User: The target is a DUF5615 domain-containing protein from a marine sediment metagenome.

Target sequence: MNFLLDENVPISIKDVIHDLGFDVFTLHDFNMLGIQNGEVAKLALKEKAIIITLDSDFLQLNKSLQKKSRVVLIKIHPRDPKKIREILNDNLKKYVSKLNNPCKLIITEDDIILEELS

Starting minibinder: MEEEEEEEEEEEEEREFEYVLEYAEEYFKSLKNKSKKQLPRYIRFLKYILYELEWYLKNASSEDRRRYYKLYYELEELEKKQ

Folding the sequences together gives this model.
Amino acid sequence: MNFLLDENVPISIKDVIHDLGFDVFTLHDFNMLGIQNGEVAKLALKEKAIIITLDSDFLQLNKSLQKKSRVVLIKIHPRDPKKIREILNDNLKKYVSKLNNPCKLIITEDDIILEELS
Amino acid sequence: MEEEEEEEEEEEEEREFEYVLEYAEEYFKSLKNKSKKQLPRYIRFLKYILYELEWYLKNASSEDRRRYYKLYYELEELEKKQ
């Protein structure tokens, strides 16, 4: 399973995902810092990666990209890196088998919502 | 039991801070190699890394806090040149 971290995801999350046994890349690894969300989604499709993001604008991708994209959105406030780390440690392995097809996995302080798009 | 859990959490936090701090320092060194066009987005990414470090700064060692602030002010100086 391959993950692409959006630009504002804490850098320590690379180690978290790697330690869970998954492949992980950042936009920095691709020398693509600063690209728009649609371009991030296209990169993720090319690399067969699941996007991890803190930016809810990924829920509003154009319909063509939405139908193909696999997105994990962590929606907590404040965006405490320790809590983001805990969320992924506690949940990512449990849900990974449900992330093989286009979907939105939305994790908040209170809820985990999986929206399958196929 | 609570004391042990708290000690383990503090040790993990310190390792994470040092990992991210080292990453930020190496990243800052690489900024000298970036073109004028690339530099603003690379500075923005470093600011995200510094934001991550800020969350743990109060619990960091005196040496690690000194390293953080050195990096913080070096970035400010770099931005002034832009």

All structures and binding effects here come from computation, not from experiment.

The first step is E52Y. In helix 2, the binder's E52 rests against the target's P10 and P81 and hydrogen-bonds to S12 and the backbone of I11 and S12. What happens?

Advisor: The variant is predicted to bind far more weakly, so the starting design remains the current lead. No reliable bound arrangement emerges. A carboxylate is well suited to accepting backbone hydrogen bonds, which a bulky phenol probably cannot reproduce here.

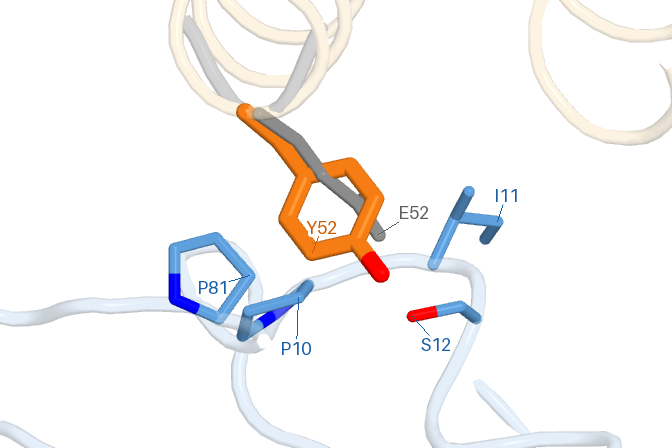
E52Y beside the target's P10, I11, S12 and P81, overlaid on the earlier pose, with the old side chain gray, the new one orange and target residues blue. In every panel, a dashed line is a polar contact in that particular model; some don't hold up in repeat predictions, and the text doesn't count them.

User: What about F45I? The binder's F45, also in helix 2, lies against the target's E7, H28 and L33.

Advisor: That is a large predicted loss, and the binder's placement becomes uncertain. Isoleucine is still hydrophobic, but its short, branched shape probably cannot span these residues as a flat ring does.

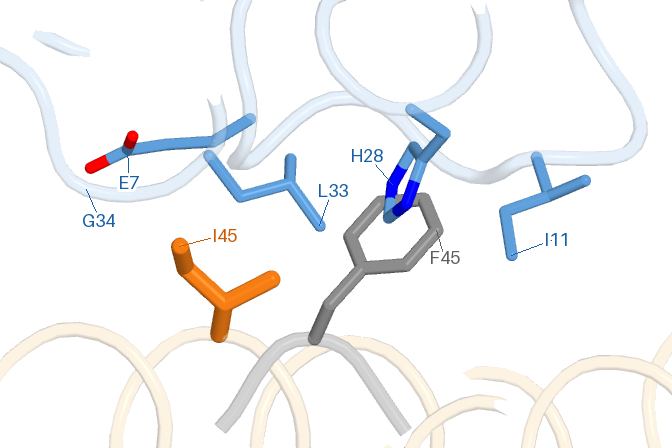
F45I with the target's E7, I11, H28, L33 and G34.

User: E52D keeps the charge of the glutamate that bonds to the target's I11 and S12. How does it fare?

Advisor: Predicted binding is reduced, with no dependable pose. Aspartate is one methylene shorter, so its carboxylate may fall short of those partners. Charge alone does not seem sufficient.

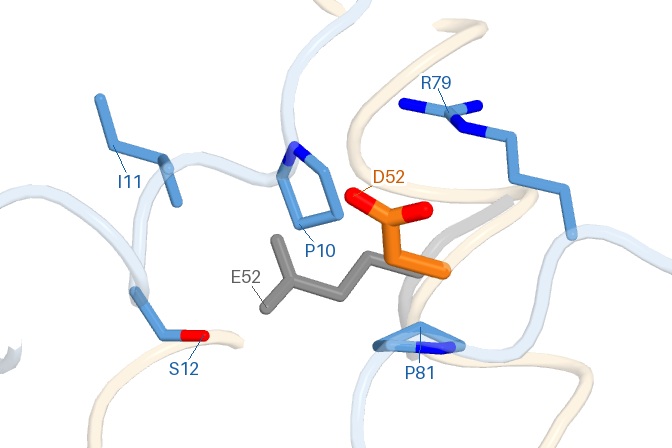
E52D near the target's P10, I11, S12 and P81.

User: And E52L, given that the glutamate also touches the target's P10 and P81?

Advisor: It ranks far worse, and the model cannot place it with confidence. Leucine could in principle lie against prolines, but its side chain forms no hydrogen bonds, so it would likely leave the target's backbone without a partner.

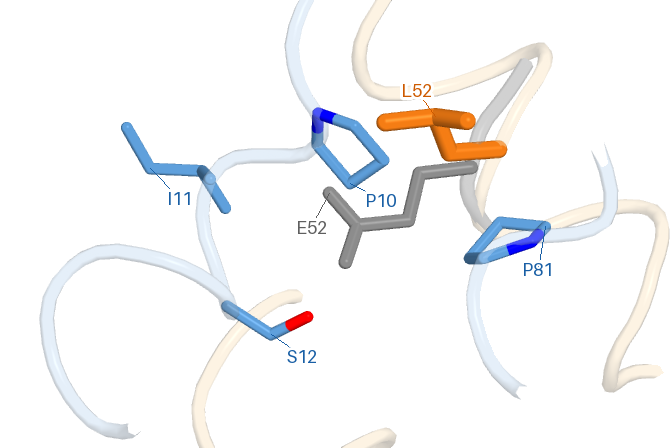
E52L overlaid on the earlier pose, with the target's P10, I11, S12 and P81.

User: In helix 2, the binder's R44 forms a salt bridge with the target's E7. What does R44K do?

Advisor: Predicted binding is essentially unchanged, and the mutation is not kept. The lysine only grazes E7. The binder's F45 gains contact with the target's I11, while its E9 stops resting on the target's K82. The salt bridge appears dispensable, at least while a positive charge stays nearby.

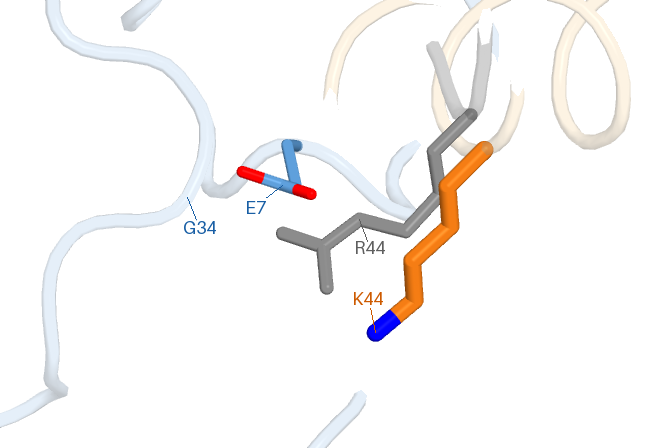
R44K with the target's E7 and G34.

User: Next is F45M, replacing the ring that sits against the target's E7, H28 and L33.

Advisor: The predicted effect is negative, and the pose is uncertain. Methionine is long and hydrophobic, but flexible. Taken with isoleucine, this suggests that the patch prefers a rigid aromatic face.

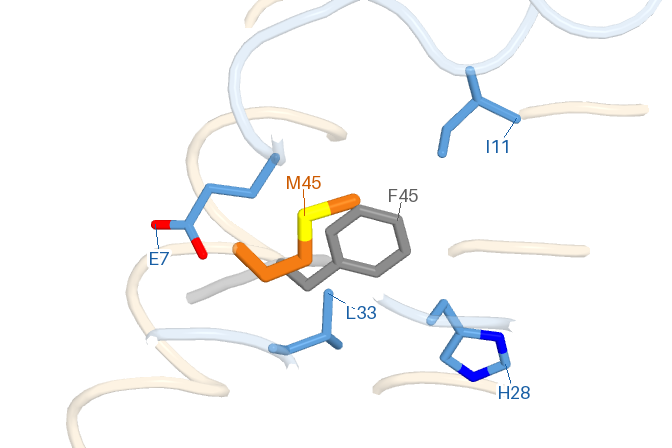
F45M with the target's E7, I11, H28 and L33.

User: The binder's Y48, in helix 2, leans on the target's E7 and N8. What comes of Y48F?

Advisor: It ranks about level with the current lead, which stays. Phenylalanine touches the same two residues, so the tyrosine hydroxyl seems to add little.

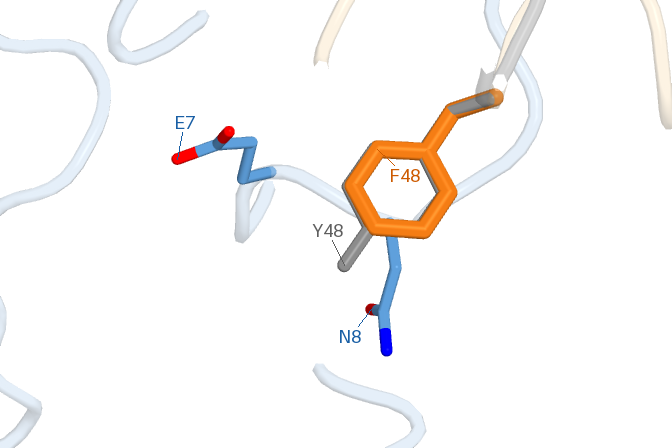
Y48F beside the target's E7 and N8.

User: Now E16W/V20Q/E52W. In helix 1, the binder's E16 touches the target's R85, and its V20 touches the target's I11 and S12. E52 holds the hydrogen bonds described earlier.

Advisor: Together they give a large predicted loss, with no trustworthy pose. Losing the glutamate at 52 could be enough, given the earlier substitutions there, but this step cannot separate the three mutations.

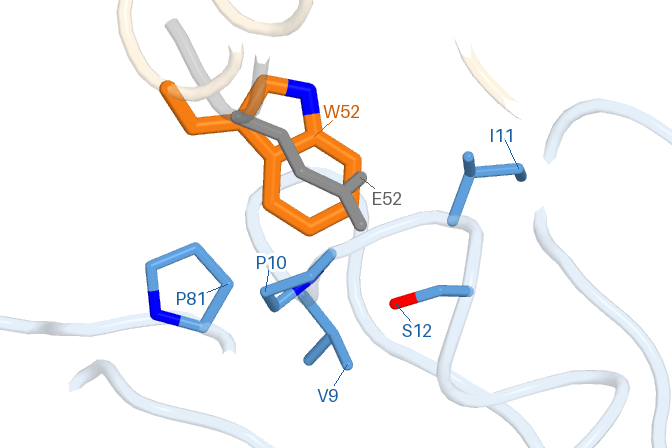
E52W overlaid on the earlier pose, with the target's V9, P10, I11, S12 and P81.

User: How about E12Q? The binder's E12, in helix 1, forms a salt bridge with the target's R85.

Advisor: The predicted effect is neutral, so it is not carried forward. Glutamine gives up the charge and hardly meets R85. The ion pair may be worth little because water competes for both partners.

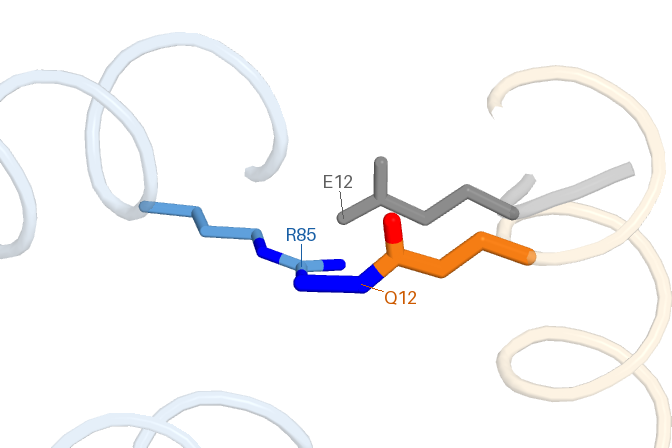
E12Q with the target's R85.

User: Its neighbor in the binder, E13, only brushes the target's K82. What follows from E13G?

Advisor: Predicted binding stays about the same, and the current lead stands. Glycine makes no lasting target contact. The binder's Y56 loses its contact with the target's P81 and its hydrogen bond to the K82 backbone, while the binder's E9 moves away from the target's like-charged E86. These changes may offset each other.

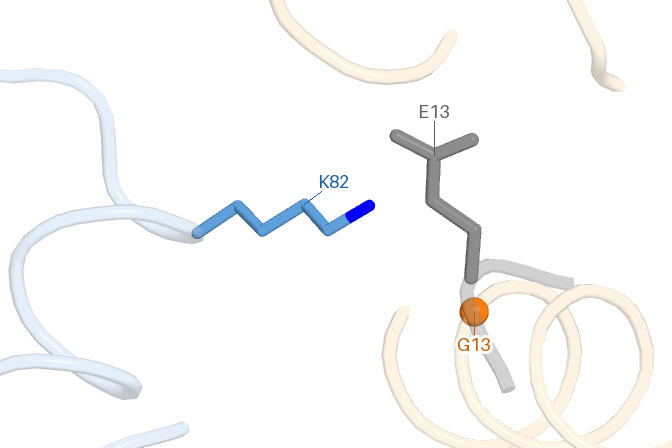
E13G with the target's K82.

User: What does Y48Q do in place of the ring lying on the target's E7 and N8?

Advisor: It is predicted to bind more tightly and becomes the current lead. Glutamine touches E7 and N8 only lightly. The binder's Y56 gains a hydrogen bond to the target's D80, and its E9 loses contact with the target's K82. Since tyrosine and phenylalanine rank alike, a slimmer polar side chain may suit this polar loop better than either ring.

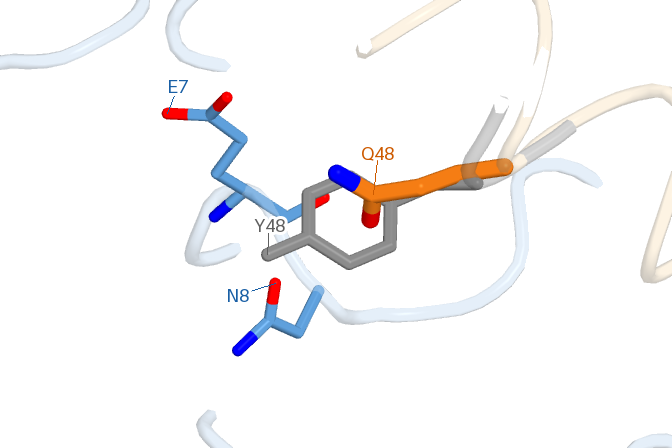
Y48Q beside the target's E7 and N8.

User: With Y48Q in place, what does E52D do to the glutamate that bonds to the target's I11 and S12?

Advisor: Predicted binding is sharply reduced, again without a reliable pose. The glutamine at 48 evidently does not make up for the shorter reach of aspartate.

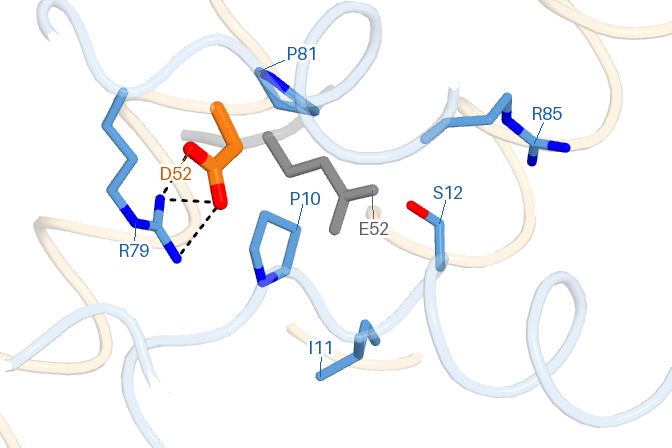
E52D near the target's P10, I11, S12, R79, P81 and R85.

User: And E52R, at that same site between the target's P10 and P81?

Advisor: This ranks far worse, with no well-defined complex. Arginine has length, but it donates hydrogen bonds where the target's backbone amides probably need an acceptor. Its positive charge may also sit poorly near the target's R85.

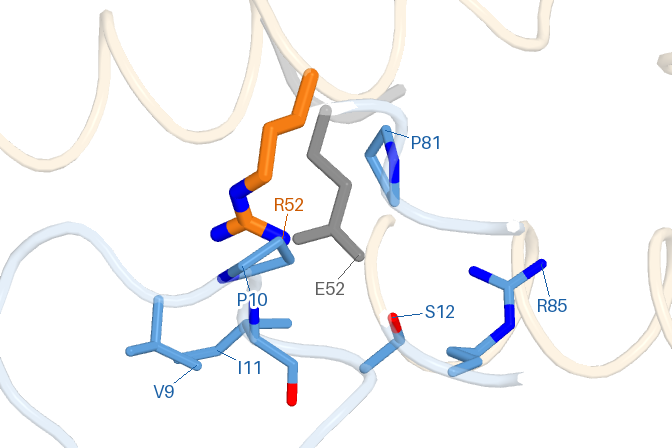
E52R overlaid on the earlier pose, with the target's P10, I11, S12, P81 and R85.

User: In helix 1, the binder's Y23 rests on the target's I11 and hydrogen-bonds to its H28. What about Y23H?

Advisor: That is a predicted gain, and Y23H joins Y48Q in the current lead. Histidine keeps the I11 contact but not the bond to H28. The binder's Y19 now touches the target's K14, and its K34 hydrogen-bonds to the target's N31. The smaller ring may let the binder settle into these contacts.

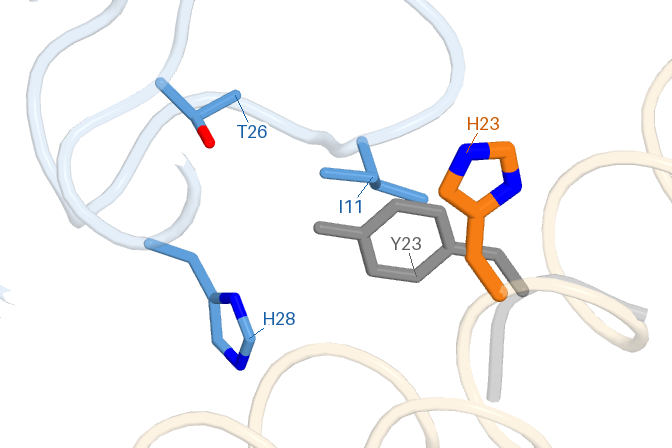
Y23H with the target's I11, T26 and H28.

User: K34S changes that binder loop lysine, which bonds to the target's N31. What is the result?

Advisor: The predicted effect is strongly negative. Serine has no stable contact with the target, probably because it is too short to reach N31. The binder's Q48 also loses a hydrogen bond to the backbone of the target's E7. A new salt bridge from the binder's E13 to the target's K82 does not compensate.

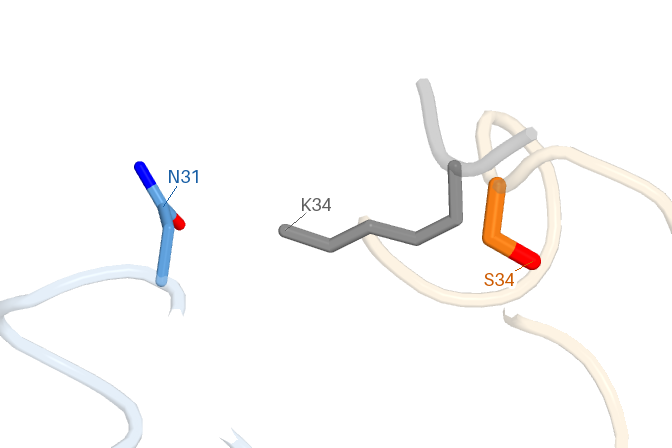
K34S with the target's N31.

User: The binder's W55, in helix 2, covers the target's P78, R79, D80 and P81. How does W55K do?

Advisor: It is predicted to bind much more weakly. The binder adopts a different pose, in which the lysine has no consistent target contact. The broad indole probably holds this proline-containing stretch in a way that a thin, charged chain cannot.

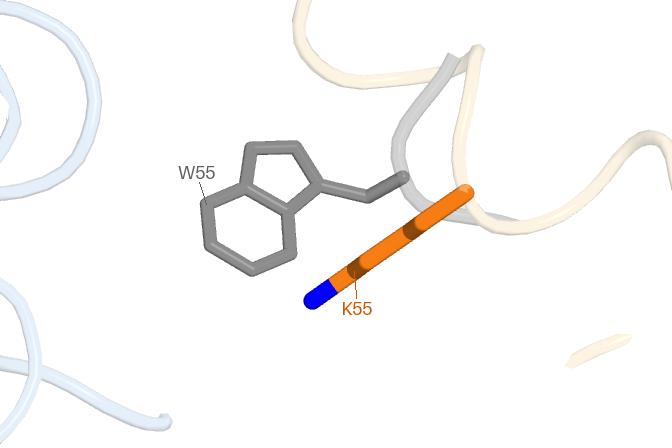
W55K with the old binder overlaid on the new pose, and no target residue near enough to draw.

User: Consider E16V/R41K/F45Y. The binder's E16 touches the target's D15 and R85, close to the like charges of D15 and D19. The binder's R41, in helix 2, rests on the target's L33, and F45 on the target's E7, H28 and L33.

Advisor: Predicted binding is improved, and all three enter the current lead. V16 still touches R85, K41 keeps L33, and Y45 keeps all three partners. The binder's Y19 loses the target's K14, and its E12 now lies near the target's like-charged D15. Valine may relieve repulsion while tyrosine preserves the aromatic face, but no single mutation can be credited.

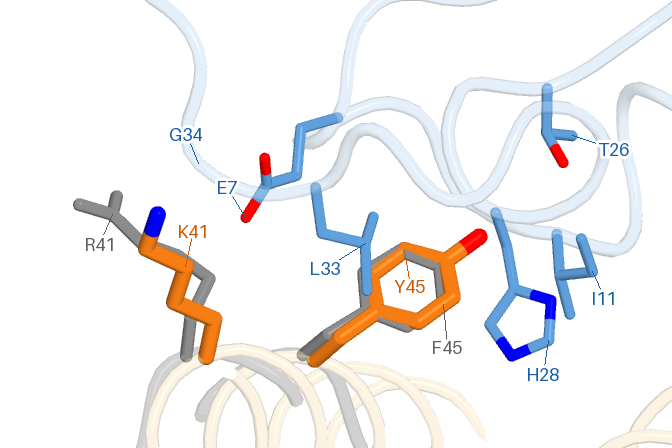
F45Y and R41K with the target's E7, I11, H28, L33 and G34.

User: What about S30V/S35P/I49M? The binder's S30, in helix 1, skims the target's H28, and its loop residue S35 has no persistent contact. Its I49, in helix 2, sits against the target's I11.

Advisor: The combination ranks far worse. V30 and P35 make no sustained contact, and M49 only grazes I11. Salt bridges reshuffle along helix 1, including loss of the one from the binder's R15 to the target's D19, while the binder's K41 gains a hydrogen bond to the target's L33 backbone. Looser packing or a stiffer loop could be responsible.

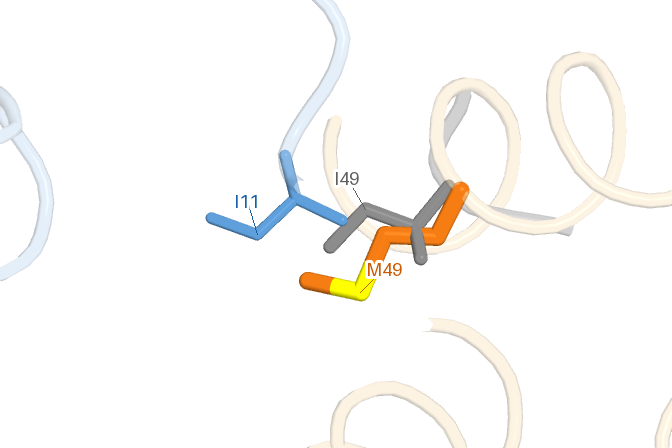
I49M, from the triple mutant, with the target's I11.

User: And I49M alone, replacing the isoleucine against the target's I11?

Advisor: It too gives a large predicted loss, so it could account for the previous result by itself. Methionine again scarcely meets I11, and the binder's E13 switches its salt bridge from the target's R85 to K82. Compact, branched isoleucine probably fills this spot more snugly.

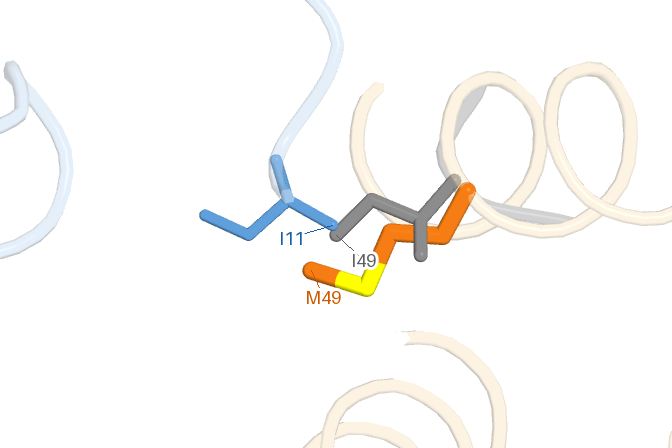
I49M alone with the target's I11.

User: Which design is best overall, and what does this target want?

Advisor: The best carries E16V/Y23H/R41K/F45Y/Y48Q. It ranks far better than the start, with a confidently predicted interface.

Final sequence: MEEEEEEEEEEEEERVFEYVLEHAEEYFKSLKNKSKKQLPKYIRYLKQILYELEWYLKNASSEDRRRYYKLYYELEELEKKQ

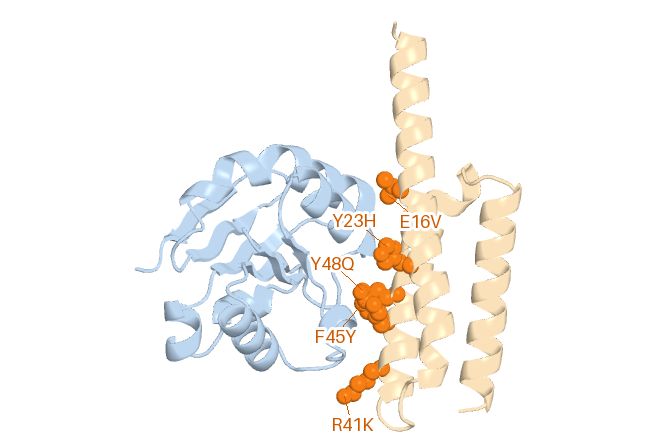
The final complex, with the target pale blue, the binder pale orange and side chains that differ from the start as orange spheres.

The predictions favor an interface carried mainly by the binder's helix 2. Position 52 needs glutamate, whose reach and hydrogen-bond acceptors suit the target's I11 backbone and S12. Position 45 wants an aromatic ring against the target's E7, H28 and L33, position 49 isoleucine against its I11, and position 55 tryptophan across its P78 to P81.

Around that core, they favor binder glutamine at 48, histidine at 23 and a loop lysine at 34 that reaches the target's N31. V16, K41 and Y45 are supported only as a set. The binder's salt bridges from positions 12 and 44 appear to matter little.

The predictions argue against shorter, hydrophobic or positive replacements at binder position 52, aliphatic residues at 45, methionine at 49, lysine at 55 and serine at 34.